The starting design is a 90-residue minibinder that lays several β-strands and their neighboring loops against its target, a DUF6985 domain-containing protein from Shewanella. All structures and changes in binding described here come from computation, not experiment.

Target sequence: MNDPLLNKPSELIIEGELQCNDKLRIKMLEDVSLMTQETKHKILNAMLKMHKYFEDYCGDLEISLNTINEIAVNTQPLYIILDDTSTMETRAIRYHYTCNWETDHGVEVLILNGNQVIFVGNCGYTYGVLLSSIDSDLCLQNEDLNFLIA

Starting binder sequence: GRRRSLILSLNFYFFELPDGKIKLNIFKDSDNLYKKETLIFDTLEEAKKYADEYIDSVDGDVDKEKTEEVIGKSKNLNYLQKWTVDIYKR

The predicted pose of the binder on its target:
Amino acid sequence: MNDPLLNKPSELIIEGELQCNDKLRIKMLEDVSLMTQETKHKILNAMLKMHKYFEDYCGDLEISLNTINEIAVNTQPLYIILDDTSTMETRAIRYHYTCNWETDHGVEVLILNGNQVIFVGNCGYTYGVLLSSIDSDLCLQNEDLNFLIA
Amino acid sequence: GRRRSLILSLNFYFFELPDGKIKLNIFKDSDNLYKKETLIFDTLEEAKKYADEYIDSVDGDVDKEKTEEVIGKSKNLNYLQKWTVDIYKR
């Protein structure tokens, strides 16, 4: 299916019980298709901030990008993940990307309920961020690793 | 930093289910790889043993850095702990 941010092919991953929950799954697929331009710009701007952080932090990046268009051209979608913690009230979708403008850890984006972007950063953090958004007892956002403007 | 050689991060999330069993979620997540594995164990000790064996199965010329975060039982999720294992090229 096409990634909504970049309009390029991406692999859909439907986790666990979502394969057997047609109503929730269909709603989450609508969330993917209805991503707004505002959401896309927010994500691309966060990715540009992430690139500039690593460019400054790691002096050996081979590429220097300055606009969200340059980010988009240099970013490839890999996965759209319908997370199995989702409910009809809180639908969690993780988007996984590969690119050449960060330190080879990959990029993940976590979006709740279609257009509520809550994380943009390296792969490996989105599930912990998701759990923290569901349970206020859990300690939460590492501001240094989340490139979304608070 | 100097940490440019990270090959893979493994994340292990341990939850207590209502019946007292343990759910273990294992994430293998990196630049071009995503895999989530969910397993159920009778006890936390069995889940931890499986996770330790999983980490040991990563073979080759690598360094492994394990971080354990003991959360305690969270109210809404019964979330007990997280392990992160970062794997680097030696």

The binder's Y13, F15 and F27, on its first two strands, gather around target Y127, with Y13 and F15 also reaching target L131. Binder S30 and D31 make backbone hydrogen bonds to target H96. On the third strand, binder Y34 and K36 meet the surface around target E15, while the binder loop from S74 to L77 lies against the region around target D135. This design is the initial running best, and each mutant is made from, and compared with, the running best of the moment.

The first mutant changes N to A at position 76, a binder loop residue that rests on target D135 and forms a backbone hydrogen bond with it. The two designs score about level, so N76 stays. The alanine only grazes target I134, and the backbone hydrogen bonds from binder S30 and D31 to target H96 also disappear. The contacts do not explain why these losses cost so little.

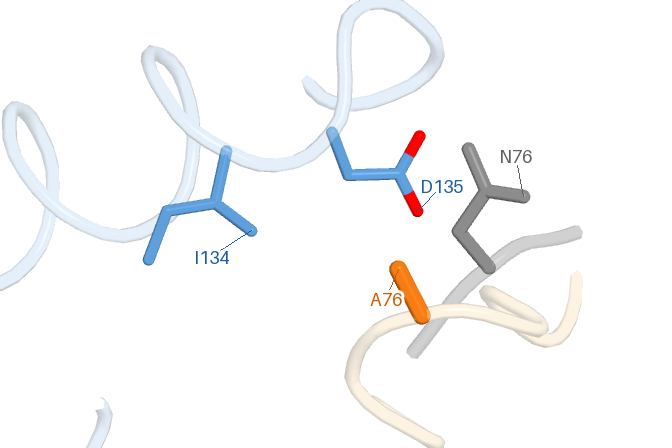
N to A at position 76, with the old side chain in gray, the new one in orange, and target I134 and D135 in blue. The close-ups each come from a single predicted structure, whose polar contacts are dashed; the text counts only contacts that most of the models share.

On the binder's first strand, N11 makes only glancing contact with target G124. Substituting N to L at position 11 gives a mutant that is predicted to bind far more weakly, and it is set aside. It cannot be placed on the target with confidence. One possibility is that a branched, nonpolar side chain fits poorly beside the exposed polar backbone of a glycine.

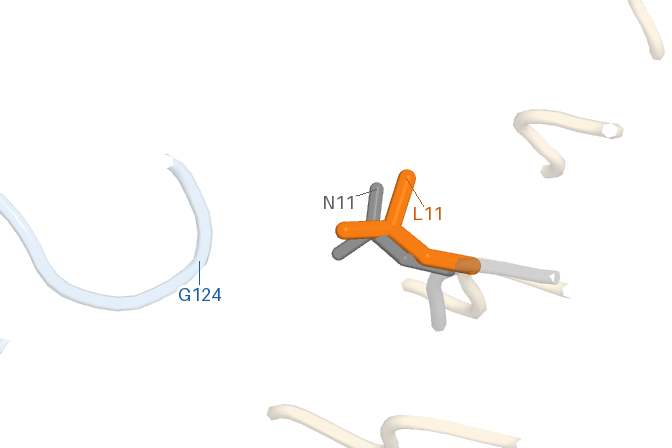
N to L at position 11, beside target G124.

The substitution Y to W at position 34 alters a third-strand residue that lies against target I13, Y79, I81 and R94 and hydrogen-bonds to target E15 and R94. The mutant scores below the running best, which keeps its tyrosine. No reliable bound arrangement emerges. Tryptophan is bulkier and lacks the hydroxyl, so it probably cannot reproduce the same combination of packing and hydrogen bonding.

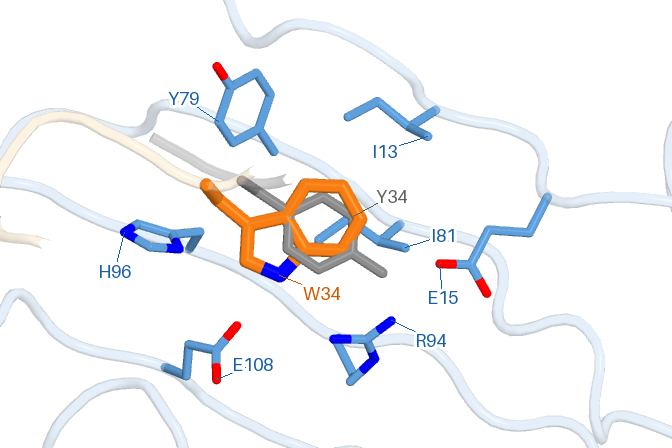
Y to W at position 34, among target I13, E15, Y79, I81 and R94.

Binder D29, on the second strand, touches target G124 and hydrogen-bonds to its backbone, with the like-charged target E108 close by. With D to Y at position 29, the design comes out ahead in the prediction and becomes the running best. The tyrosine lies against target E108, C123 and G124, and binder N11 gains a hydrogen bond to the G124 backbone, although binder D31, N76 and L77 give up some contacts. Relief of charge repulsion is a likely reason, perhaps helped by the added packing.

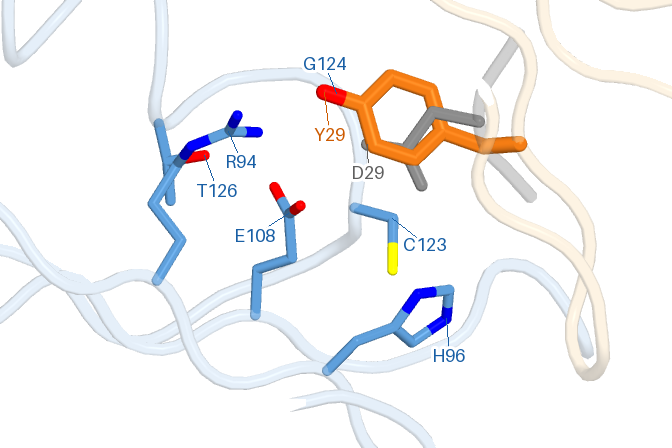
D to Y at position 29, near target E108, C123 and G124.

In this new background, the binder's own Y79, on the fifth strand, rests against target L138 and L140. The mutant with Y to V at position 79 is predicted to bind more tightly, and the valine is carried forward with Y29. It only brushes target L131 and L140, so its direct contacts do not account for the gain. A β-branched residue may favor the strand, or a smaller one may let the surrounding surfaces settle together.

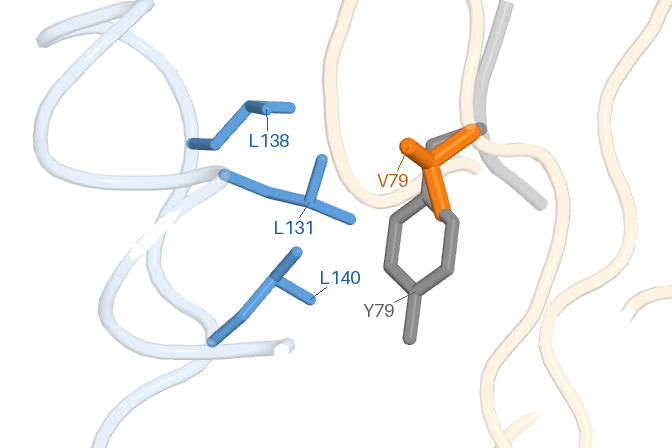
Y to V at position 79, with target L131, L138 and L140.

Binder N11 now hydrogen-bonds to the backbone of target G124, and N to Q at position 11 lengthens its side chain by one methylene. This mutant is predicted to bind worse and is not kept. The glutamine touches G124 without making the hydrogen bond. Binder R3 and N32 pick up contacts, but binder S30 loses its bond to target H96, and binder D31 no longer packs against target T98 and D104. Taken with the leucine result, this suggests that the site needs both the polar amide and the short reach of asparagine.

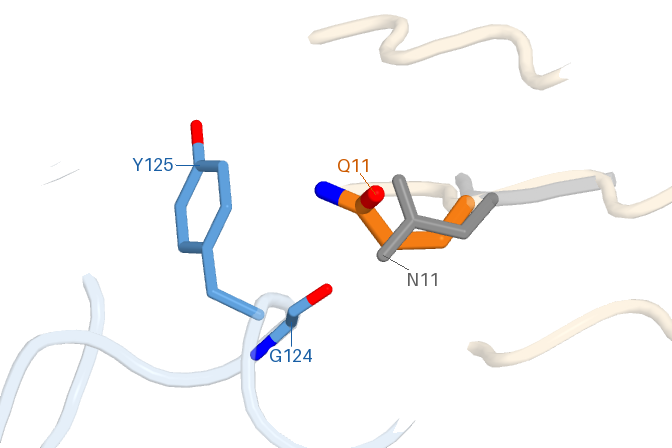
N to Q at position 11, beside target G124 and Y125.

The next substitution, L to V at position 33, shortens a third-strand residue in light contact with target Y79 and H96. It comes out behind in the prediction, so L33 remains. The valine still skims target Y79, and binder N32 gains a backbone hydrogen bond to that residue, while binder D31 loses contact with target D104. Leucine may help position the adjoining loop, though the contacts give no clear cause.

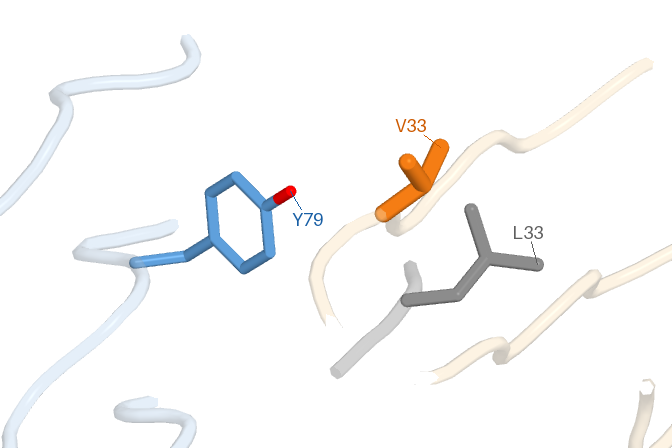
L to V at position 33, next to target Y79.

Binder S9, on the first strand, just reaches target H105. Changing S to K at position 9 yields a mutant that scores above the running best and replaces it. The lysine lies lightly along target C123, G124 and Y125. Farther away, binder N76 and L77 make backbone hydrogen bonds to target D135, while binder Y29 loses a hydrogen bond to target R94 and binder D31 parts from target T98. Since the lysine forms no salt bridge, the benefit may come from a small adjustment in how the whole binder sits.

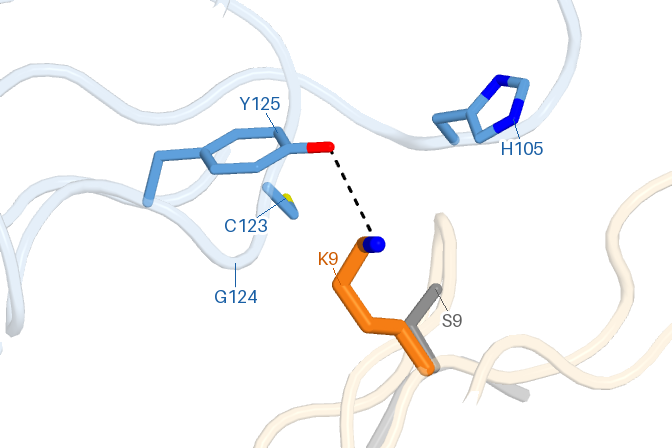
S to K at position 9, with target H105, C123, G124 and Y125.

The running best now carries K9, Y29 and V79. In it, F to M at position 27 replaces a second-strand ring that packs against target Y127. The mutant is predicted to bind more weakly, and F27 is retained. Methionine still contacts Y127, as binder K36 now does, but binder D31 and N76 lose their packing against target D104 and D135, respectively. A flexible thioether is probably a poorer partner for the tyrosine than a rigid aromatic ring.

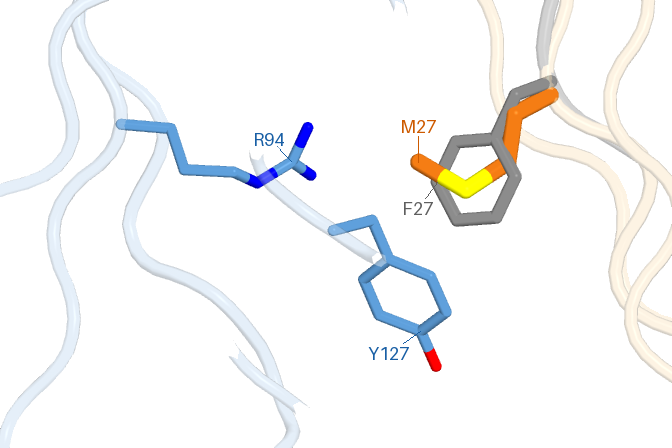
F to M at position 27, near target R94 and Y127.

On the fourth strand, binder E69 lies against target Q141, and E to K at position 69 reverses its charge. The result scores below the running best and is dropped. The lysine finds no lasting partner on the target, and binder I71 and D31 lose their packing against target L140 and D104, respectively. Glutamate can accept hydrogen bonds where lysine cannot, which may help hold this edge of the interface in place.

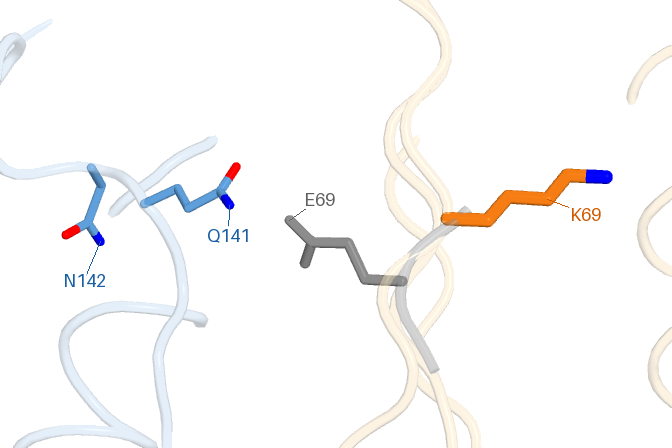
E to K at position 69, with target Q141 and N142.

Binder Y29 sits against target E108, C123 and G124, so Y to K at position 29 brings a positive charge near an acidic residue. This mutant comes out far behind in the prediction, leaving the running best unchanged. Its position on the target is too uncertain for contacts to be assigned. A nearby opposite charge does not guarantee a salt bridge, and the cost of stripping water from a lysine here may outweigh any attraction to E108.

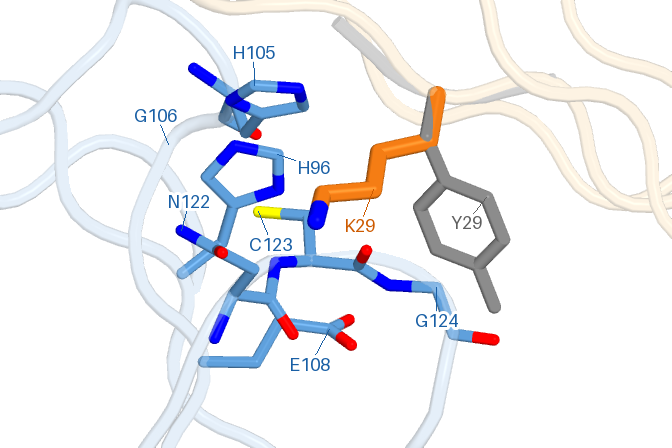
Y to K at position 29, with the mutant laid onto the earlier design's pose near target E108, C123 and G124.

The substitution F to N at position 15 puts a small polar residue on the first strand, in place of a ring that contacts target Y127 and L131. The mutant is predicted to bind far worse, so F15 stays. Asparagine scarcely reaches Y127 and no longer meets L131, and binder N76 also loses its hold on target D135. The ring likely supplies the nonpolar cover that this helical patch of the target needs.

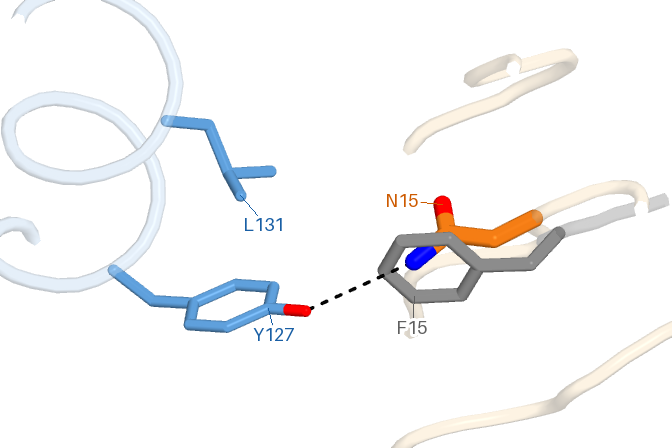
F to N at position 15, facing target Y127 and L131.

Another mutant changes E to P at position 69, again removing the glutamate that lies against target Q141. It is predicted to bind more weakly than the running best and is not adopted. The proline contacts target L140 instead. Binder L6 gains a backbone hydrogen bond to target H105, but packing is lost between binder Y34 and target R94 and between binder D31 and target D104. Like lysine, proline lacks a side chain that accepts hydrogen bonds, and it may also distort the strand.

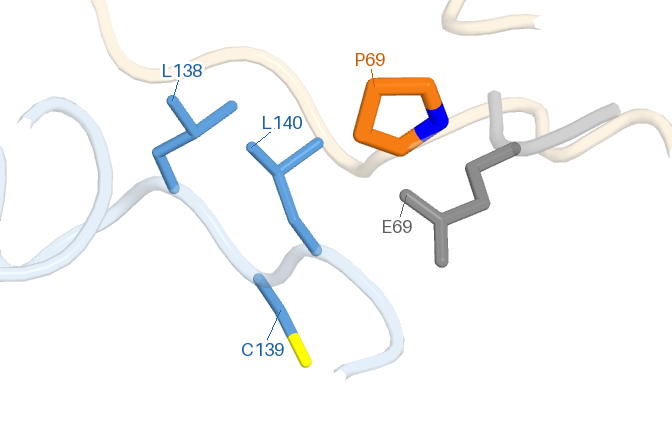
E to P at position 69, with the old binder laid onto the new pose near target L138, C139 and L140.

With Y to T at position 29, a small, uncharged residue replaces the ring that covers target E108, C123 and G124. The mutant is predicted to bind better and takes over as the running best. Threonine itself packs only against G124. Elsewhere, binder R3 gains a salt bridge to target E102, binder K9 settles against target G124, and binder D31 regains its backbone hydrogen bond to target H96. Across aspartate, tyrosine, lysine and threonine, the position appears to prefer a neutral side chain, and a compact one suited to a strand may let its neighbors fit more closely.

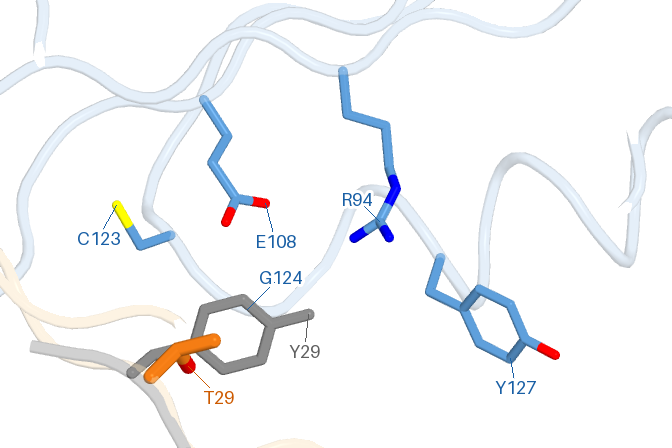
Y to T at position 29, near target E108, C123 and G124.

Binder K36, on the third strand, lies against target E15 and forms salt bridges with target E15 and D84. The mutant carrying K to T at position 36 scores far below the running best and is discarded. Threonine retains only a faint contact with E15, and the salt bridges vanish, as does the one from binder R3 to target E102. Binder N76 also loses a hydrogen bond to the backbone of target I134. The acidic pair apparently calls for reach and positive charge, neither of which threonine offers.

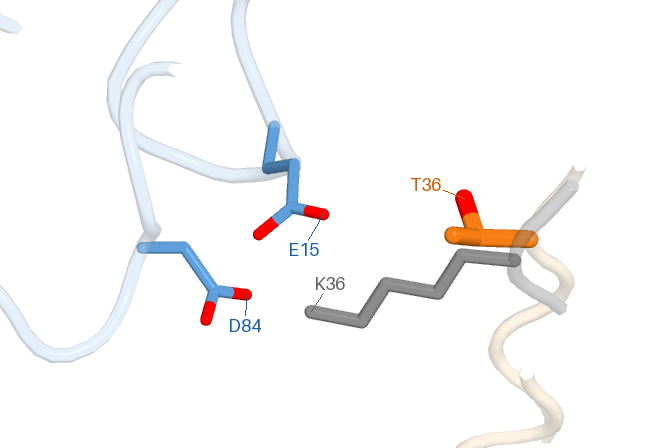
K to T at position 36, facing target E15 and D84.

The substitution T to L at position 84 changes a fifth-strand binder residue that has no consistent contact with the target. The prediction is essentially unchanged, and T84 is kept. Leucine likewise finds no steady partner, which probably explains the tolerance, although binder T29 and K75 lose their packing against target G124 and D137, respectively.

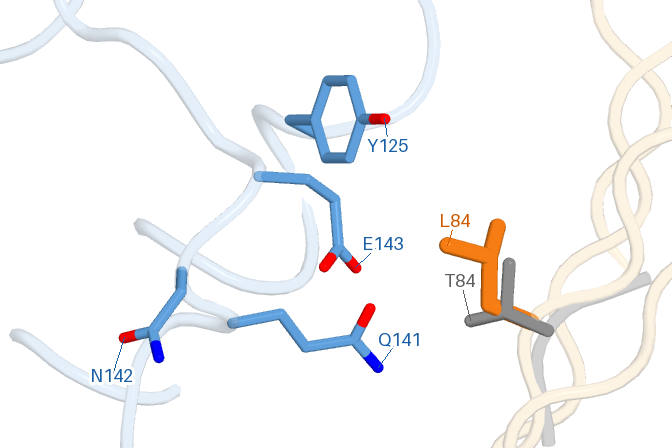
T to L at position 84, with target Y125, Q141, N142 and E143.

The best design overall differs from the start by S to K at position 9, D to T at position 29 (by way of tyrosine) and Y to V at position 79. It is predicted to bind far better than the starting design, and its interface is modelled with confidence.

Final binder sequence: GRRRSLILKLNFYFFELPDGKIKLNIFKTSDNLYKKETLIFDTLEEAKKYADEYIDSVDGDVDKEKTEEVIGKSKNLNVLQKWTVDIYKR

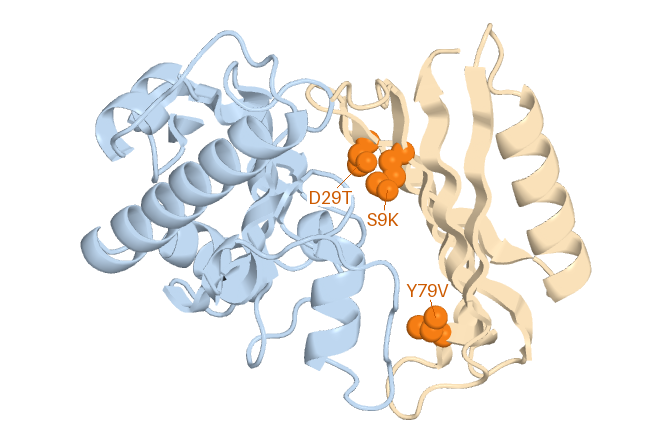
The whole final complex, with the target in pale blue, the binder in pale orange, and the side chains that differ from the start as orange spheres.

Against this target, the predictions favor a binder that covers target Y127 and L131 with aromatic rings: F15 and F27, accompanied by the untested Y13. They also favor a tyrosine at binder position 34, which combines packing with hydrogen bonds to target E15 and R94, and a long, positive side chain at position 36 to pair with target E15 and D84. Beside target G124, the preferred binder residues are asparagine at position 11 and an uncharged residue at position 29, with threonine the best of those tried. Backbone hydrogen bonds to target H96 and D135 and a salt bridge from binder R3 to target E102 add to the modelled interface.

Around this center, the predictions prefer lysine at binder position 9, leucine at 33, valine at 79 and glutamate at 69, which in the final model hydrogen-bonds to the backbone of target Q141. Alanine at 76 and leucine at 84 make little difference. The choices most strongly disfavored are leucine at 11, asparagine at 15, lysine at 29 and threonine at 36. Even conservative exchanges, such as glutamine at 11, methionine at 27, valine at 33 and tryptophan at 34, are predicted to weaken binding, so side-chain length and shape appear to matter along with chemical class.